The target is small ribosomal subunit protein uS10 from Gluconacetobacter diazotrophicus: MDNQNIRIRLKAYDHRVLDNSTKEIVNTAKRTGARVRGPIPLPTHIEKFTVNRSPHVDKKSREQFEIRTHRRLLDIVEPTPQTVDALMKLDLAAGVDVEIKL

The starting binder is an antibody Fv: VH: EVQLVQSGAEVKKPGASVKVSCKASGYTFTRSAIHWVRQAPGQGLEWIGGILPLYGRTYYRRKFQGRVTMTADTSTSTVYMELSSLRSEDTAVYYCAREERHLLSLGLIRFYWGQGTLVTVSS VL: DVQVTQSPSSLSASVGDRVTITCRSSQSLEAWAGGNRLSWYLHKPGKAPQLLIYDGSIRASGVPDRFSGSGSGTDFTLTISSLQPEDFATYYCLQNDGILFTFGQGTKVEIK

Here is the predicted structure of the unmutated complex.
């Protein structure tokens, strides 16, 4: 098999969803004879914004919100043909964005 | 067969709230997001937000933040969208849509749509 | 929130015409792994939106060759090389950041 690694970056707004999906990928790779490096947590991106609900006099009419983007990076090392086939069939949970470089 | 069946049409006055239901079948309810999209008369499609039923995690477009609430009932495989403080410009057909994607699909995201629910806001 | 703007908002065309629709994003839609996070949809009244193009340029399964997508970053184009009777519809671009979505305002393609 090629020595070429499969590099996977995952992101989600919910860390539980992210970690569960990451675990599924790792387990699938290991089960099919590949090795795995990581998962490595990447820096969390935080975006803050304010929403005015109404011209209400109460100071609580302004709400502040935060979006946290959690990220993980992992490599699948020495993937087998079975590894690629299993990953192609893997049904991801919603709320996770996955990008793959070969 | 993936099916999303929505509740019936609603007529509301300005200032009221509406709650539209979306009952899902044909897939594992907790593993897919359900999104809500609306189309006002003569207007295009507008994404409102979505929900992950497994954790009840919601995501709302900033325009709707504070007025929309989405919930899920896993025992009935049903998602709800509630929009409060209704205005005449909220008159639209509201659709729920199930998102589907796979790990190696190269960014392909498919949607399975409900039939739509007409919400009319008039005095 | 990412904004996407389509142009034109409507157009009139005849069967056989070449039609071009553009979509411009407020920020780059290039993905880390390559590709672009933009899709094109066809929508007819009473029917579900139909996916035409994803990743900026990849034709979805079962979509005729007359549909093509091009562009990258912030500027994208849907081209219909020879318009057919079934192509009179409203077309939308859809961006995603991997999790959240924004539709363009739509382009209505009408019979001249």

The site on the target includes a loop around Tyr13 and Asp14, a hydrophobic patch around Leu87 and Met88, and a stretch carrying acidic Asp91, Asp97 and Glu99, with basic Arg9 and Lys11 nearby. Numbering is sequential along each chain, not by an antibody scheme. All structures and binding outcomes here are computed predictions, not laboratory measurements.

## Round 1

What does heavy-chain Arg31Lys/Arg57Thr/Leu103Gly do?

Result: Predicted binding is about unchanged. Lys31 loses arginine's salt bridge to target Glu24, Gly103 gives up hydrophobic packing, and Thr57 gains a hydrogen bond to target Asp14. The pose also shifts, obscuring individual effects.

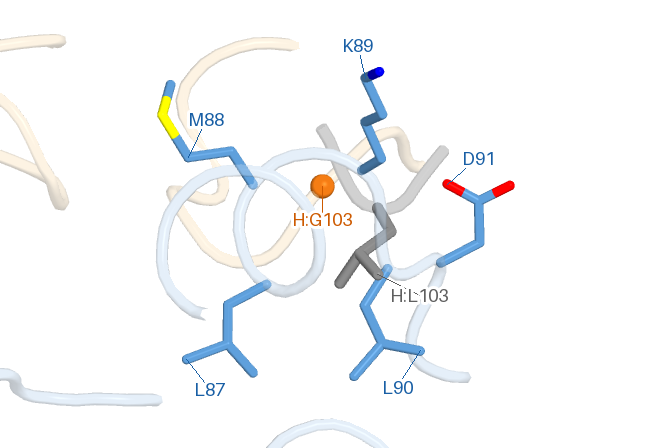
Heavy-chain Leu103Gly near target Leu87 and Leu90, old binder overlaid on the new pose, with the old side chain gray, the new orange and the target blue. Here and below, any dashes link polar atoms that lie close in one sampled model; the description keeps to bonds found in a majority of the models.

## Round 2

How does heavy-chain Arg57Thr fare with light-chain Gly98Asp?

Result: The pair comes out level in the prediction. Thr57 hydrogen-bonds to target Asp14 and Asp98 to target Tyr13, but Asp98 also approaches target Glu47, where repulsion may offset the gains.

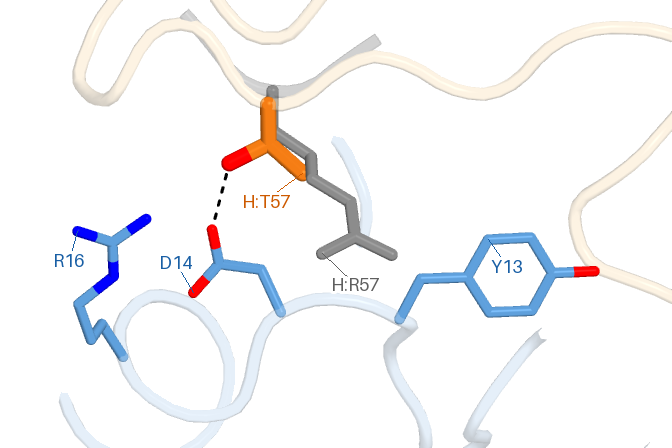
Heavy-chain Arg57Thr with target Tyr13, Asp14 and Arg16.

## Round 3

What follows from light-chain Trp32Asn/Ile99Asp?

Result: It is predicted to diminish binding greatly, and no reliable pose emerges. Trp32 lay across target Arg7, Arg9 and Glu99, and Ile99 against target Ala12 and Tyr13. Small polar side chains may supply too little packing.

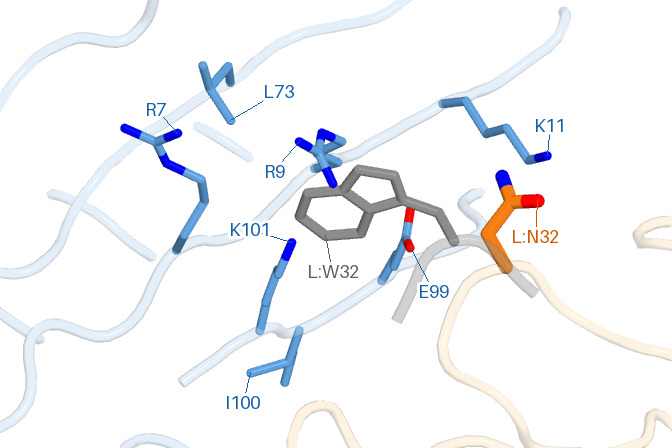
Light-chain Trp32Asn with target Arg7, Arg9 and Glu99.

## Round 4

What about heavy-chain His102Ala/Leu103Gly with light-chain Ala33Leu?

Result: Predicted binding holds steady. The shortened heavy-chain residues lose packing against target Asp91 and Leu87, among others, while Leu33 meets target Ile100 and Lys101, perhaps compensating.

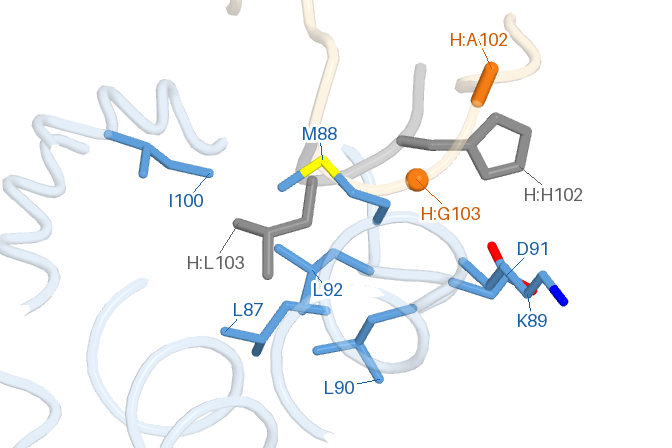
Heavy-chain His102Ala/Leu103Gly with target Leu87, Leu90 and Asp91.

## Round 5

How does heavy-chain Tyr59Gln fare with light-chain Trp32Tyr/Ile99Glu?

Result: It comes out far behind in the prediction, without a dependable pose. Tyr59 and Ile99 both rested on target Tyr13, so polar replacements may suit that ring poorly, though Trp32Tyr could also contribute.

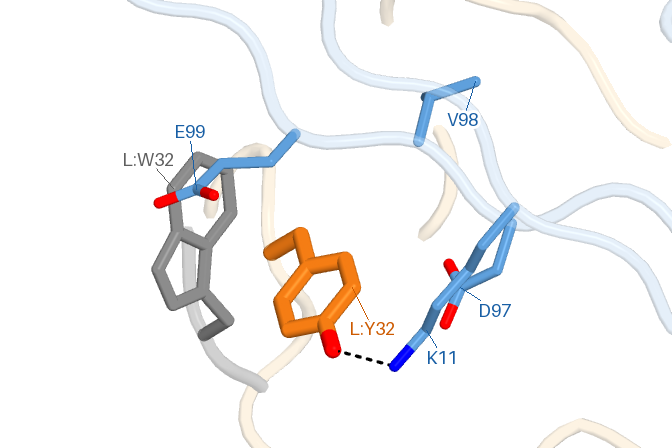
Light-chain Trp32Tyr with target Lys11 and Glu99, old binder overlaid on the new pose.

## Round 6

What does heavy-chain Leu52Ala do with light-chain Gly98Asp/Ile99Met?

Result: The set is predicted to boost binding and becomes the best design so far. In the third light-chain binding loop, Asp98 forms a salt bridge with target Lys11. Flexible Met99 keeps isoleucine's contacts and also reaches target Val96 and Asp97, while Ala52 still touches target Ala94. Charge pairing and broader packing plausibly help, but neither is isolated.

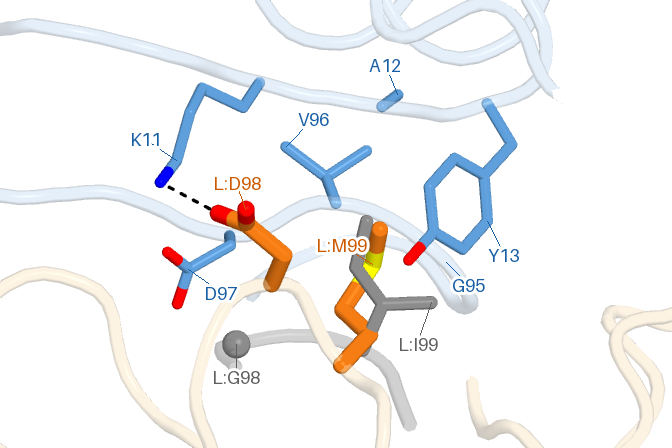
Light-chain Gly98Asp/Ile99Met with target Lys11, Tyr13 and Val96.

## Round 7

What happens with heavy-chain Ser105Phe and light-chain Asp97Lys?

Result: The pair comes out behind the round 6 design in the prediction. Neither new side chain holds a target contact. Light-chain Asp97 lay near target Lys11, so a positive charge may be unwelcome there.

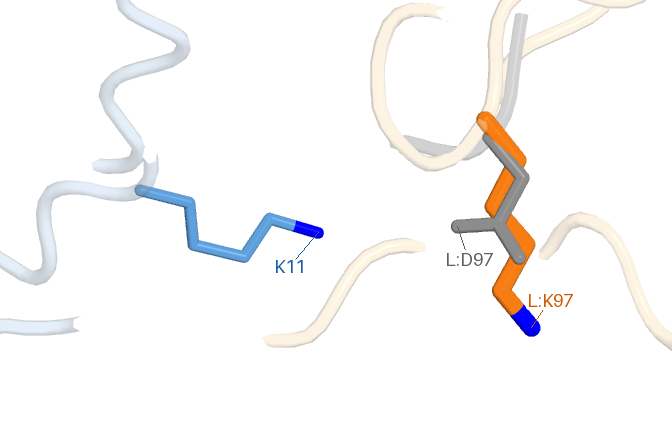
Light-chain Asp97Lys with target Lys11.

## Round 8

What does heavy-chain Arg57Thr/His102Lys/Ser105Phe change?

Result: Predicted binding stays about the same. Thr57 hydrogen-bonds to target Asp14, Lys102 pairs with target Asp91, and Phe105 meets target Met88. Hydrogen bonds lost elsewhere may cancel these gains.

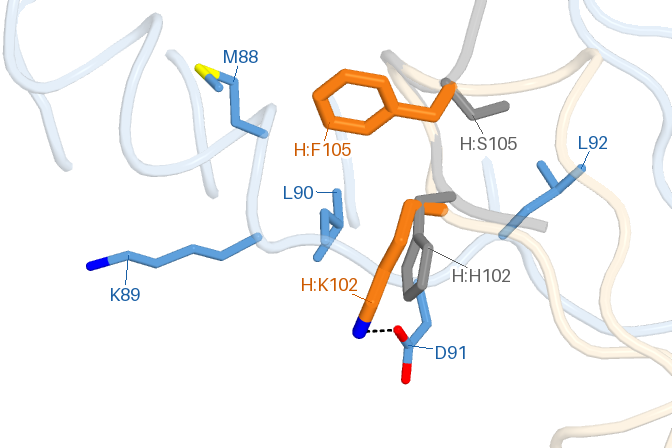
Heavy-chain His102Lys/Ser105Phe with target Met88 and Asp91.

## Round 9

How does heavy-chain Arg101Val/Leu104Tyr fare?

Result: It is predicted to diminish binding sharply, leaving the pose uncertain. Valine cannot keep Arg101's salt bridge to target Asp97, and tyrosine may fit poorly where Leu104 met target Leu87, Met88 and Ile100.

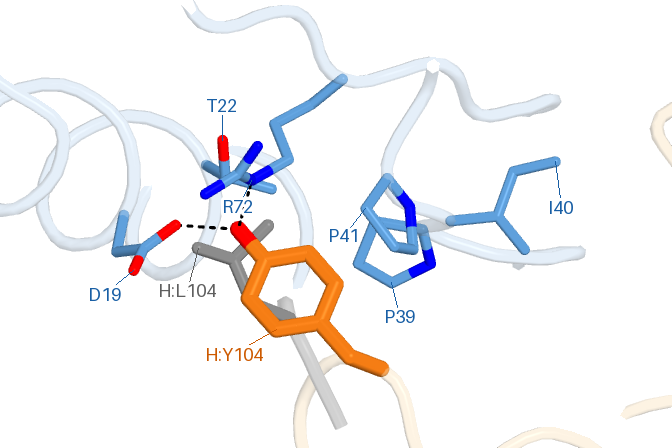
Heavy-chain Leu104Tyr with target Pro39 and Ile40, old binder overlaid on the new pose.

## Round 10

What about heavy-chain Leu103Gly with light-chain Ala31Ile?

Result: The prediction is a near tie. Gly103 sheds packing against target Ile25, Val98 and Ile100, while Ile31 settles against target Glu99. The contacts do not explain why removing this leucine again costs so little.

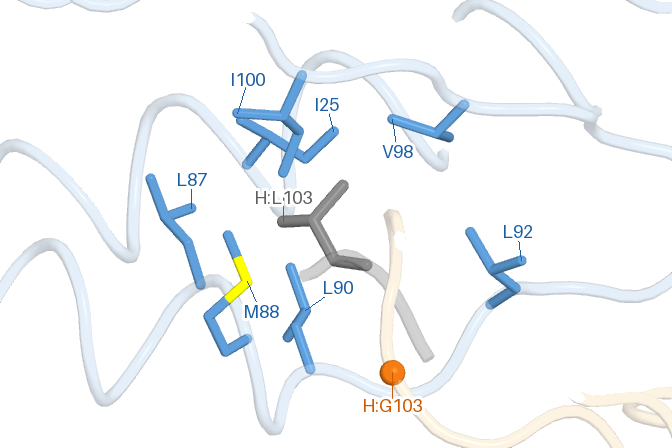
Heavy-chain Leu103Gly with target Ile25, Val98 and Ile100.

## Round 11

What follows from light-chain Trp32Asp/Ala33Tyr?

Result: Predicted binding hardly moves. Asp32 forms a salt bridge with target Arg9, and Tyr33 covers much of the surface tryptophan held. The neighboring ring may stand in for the lost one.

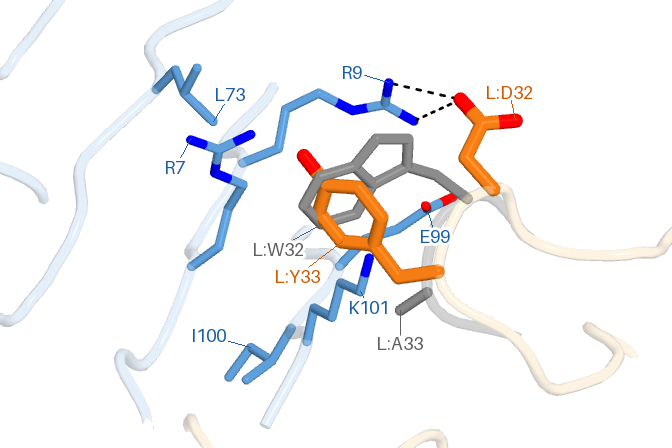
Light-chain Trp32Asp/Ala33Tyr with target Arg7, Arg9 and Glu99.

## Round 12

What does light-chain Trp32Met/Met99Val do?

Result: It falls far behind in the prediction, with no trustworthy pose. Both residues stay hydrophobic, which suggests that shape matters too: methionine lacks tryptophan's broad ring, and valine lacks methionine's reach.

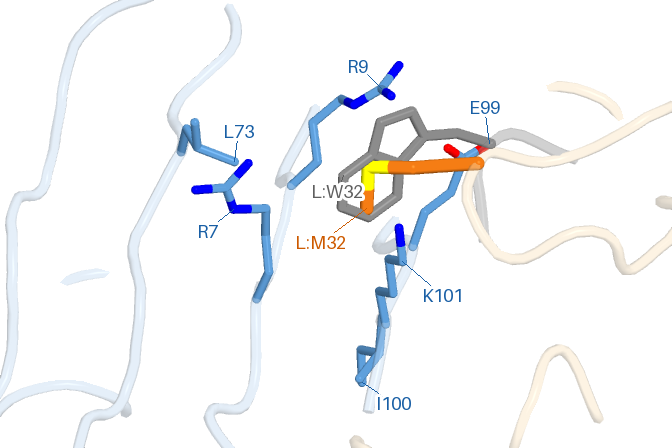
Light-chain Trp32Met with target Arg9, Leu73 and Glu99.

## Round 13

How does heavy-chain Ala33Phe/Leu104Tyr compare?

Result: It is predicted to diminish binding. Phe33 gains packing on target Ala94 and Gly95, but Tyr104 loses target Leu87 and Ile100, keeping only Met88. With round 9, this hints that the patch prefers leucine to a larger, more polar ring.

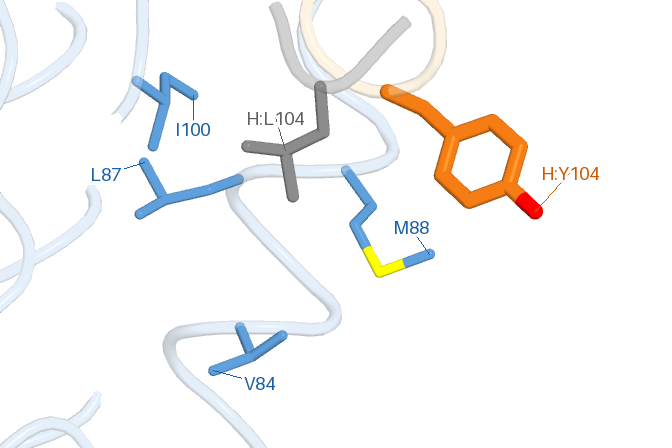
Heavy-chain Leu104Tyr with target Leu87, Met88 and Ile100.

## Round 14

What happens with heavy-chain Tyr55Arg and light-chain Trp32Arg?

Result: The pair comes out far behind in the prediction. Arg55 pairs with target Asp14 but loses tyrosine's contacts with target Val17 and Asn20. The new arginines sit beside target Arg16 and Arg9, respectively, so repulsion probably compounds the lost aromatic packing.

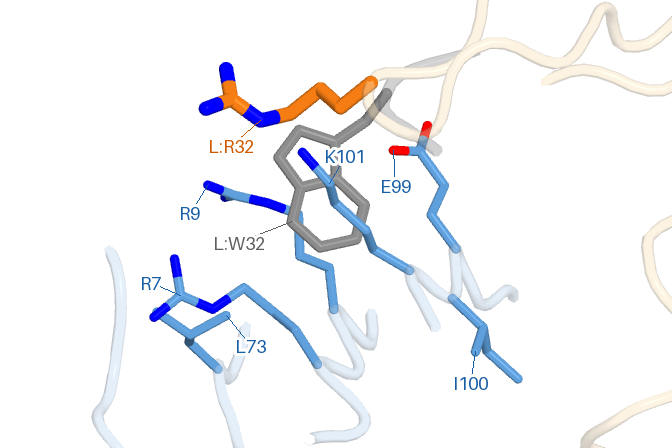
Light-chain Trp32Arg with target Arg7, Arg9 and Glu99.

## Round 15

What does heavy-chain Arg57Thr/His102Lys do?

Result: It comes out ahead in the prediction and is carried forward. Thr57 adds a hydrogen bond to target Asp14, and Lys102, more reliably charged than histidine, turns a hydrogen bond with target Asp91 into a salt bridge. Round 8 differed only by Phe105, which apparently offset the benefit there.

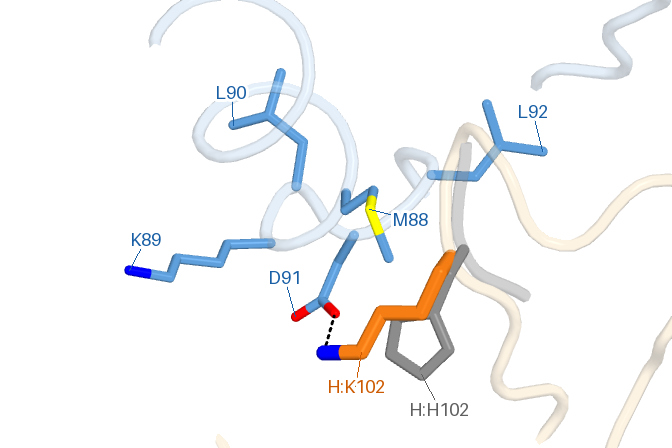
Heavy-chain His102Lys with target Leu90, Asp91 and Leu92.

## Round 16

What about heavy-chain Ala33Val with light-chain Ala33Glu?

Result: The prediction puts it level with the best design so far. Val33 rests against target Ala94, while Glu33 sits beside target Glu99, where like charges may cancel any packing gain.

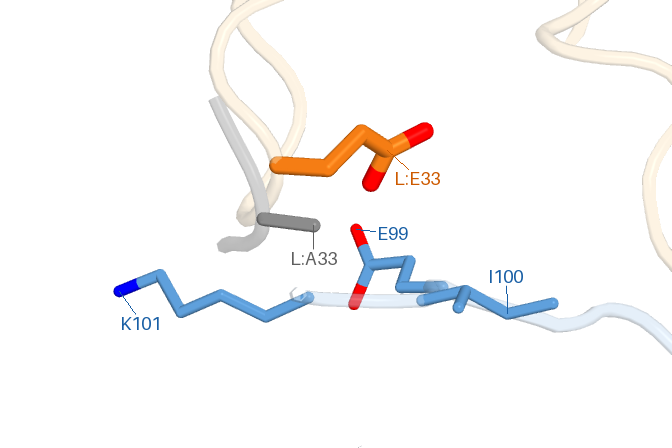
Light-chain Ala33Glu with target Glu99, Ile100 and Lys101.

## Round 17

How does heavy-chain Thr57Arg/Thr58Lys fare with light-chain Leu100Arg?

Result: Predicted binding is essentially unchanged. Arg57 forms a salt bridge with target Asp14 but nears target Arg16, a possible trade-off. Lys58 makes no lasting contact, and Arg100 leans on target Tyr13.

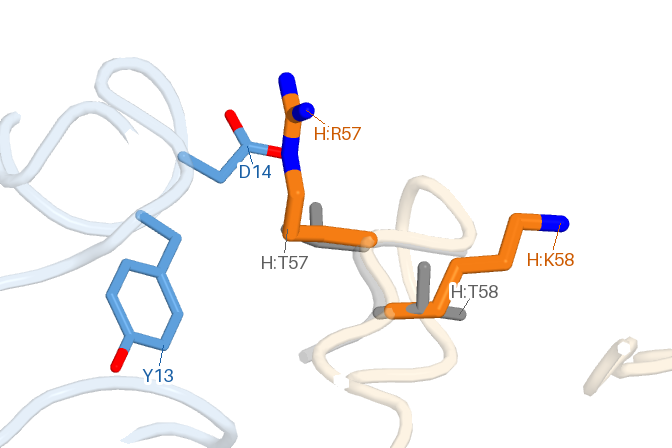
Heavy-chain Thr57Arg/Thr58Lys with target Tyr13 and Asp14.

## Round 18

What follows from light-chain Trp32Asp/Arg37Asn?

Result: It comes out even in the prediction. Asn37 loses arginine's salt bridges to target Asp97 and Glu99, while Asp32 again pairs with target Arg9. That pairing may compensate even without a neighboring tyrosine.

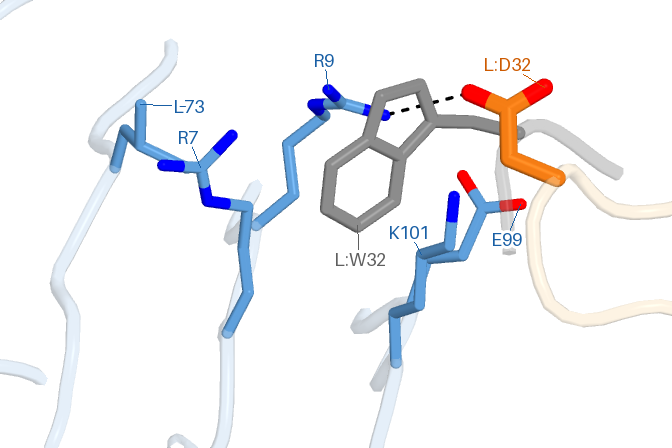
Light-chain Trp32Asp with target Arg9 and Glu99.

## Round 19

What does heavy-chain Ser105Phe do with light-chain Leu100Arg?

Result: The pair is predicted to boost binding slightly and is kept. Phe105 adds hydrophobic contact with target Met88, while Arg100 only grazes target Tyr13 and Ile67. Both appeared earlier in sets that brought no gain, so the benefit seems to depend on context.

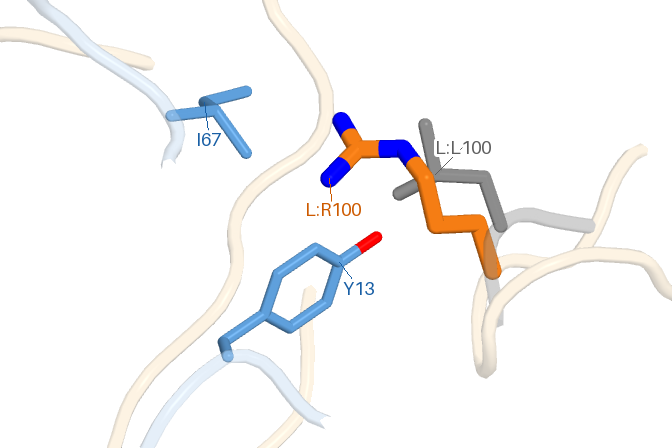
Light-chain Leu100Arg with target Tyr13 and Ile67.

## The final design

The best design overall comes from round 19: VH: EVQLVQSGAEVKKPGASVKVSCKASGYTFTRSAIHWVRQAPGQGLEWIGGIAPLYGTTYYRRKFQGRVTMTADTSTSTVYMELSSLRSEDTAVYYCAREERKLLFLGLIRFYWGQGTLVTVSS VL: DVQVTQSPSSLSASVGDRVTITCRSSQSLEAWAGGNRLSWYLHKPGKAPQLLIYDGSIRASGVPDRFSGSGSGTDFTLTISSLQPEDFATYYCLQNDDMRFTFGQGTKVEIK

It carries heavy-chain Leu52Ala/Arg57Thr/His102Lys/Ser105Phe and light-chain Gly98Asp/Ile99Met/Leu100Arg. It comes out far ahead of the start in the prediction, with moderate confidence in the modelled interface.

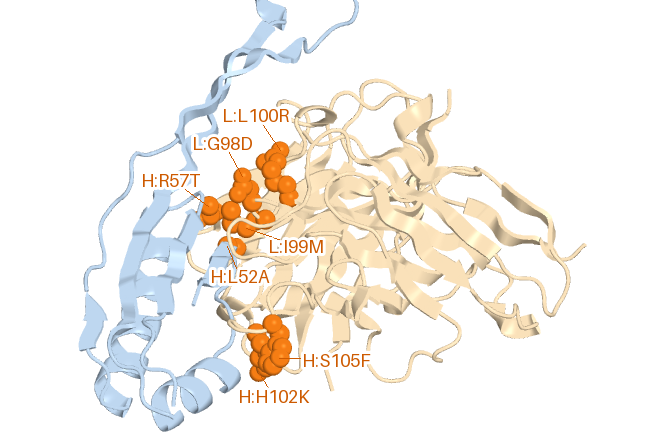
The final complex, with the target pale blue, the binder pale orange and side chains that differ from the start as orange spheres.

## What this target wants

The predictions favor matched charges and hydrogen bonds around well-fitted packing, although replacements came in groups and individual roles remain inferences. On the heavy chain, they favor Thr57 at target Asp14 together with Lys102 at target Asp91, while retaining positive Arg101 at target Asp97, aliphatic Leu104 at target Leu87 and Met88, and aromatic Tyr55 at target Arg16. Heavy-chain Leu103 seems dispensable despite its extensive contacts.

On the light chain, they favor acidic Asp98 at target Lys11 and a long hydrophobic residue, Met99, along target Tyr13 and Val96. Position 32 accepts tryptophan for packing or, in the combinations tried, aspartate for pairing with target Arg9.

The combinations to avoid put positive side chains beside target Arg9, Lys11 or Arg16, tyrosine at heavy-chain 104, or acidic or shorter residues at light-chain 99 alongside the loss of Trp32.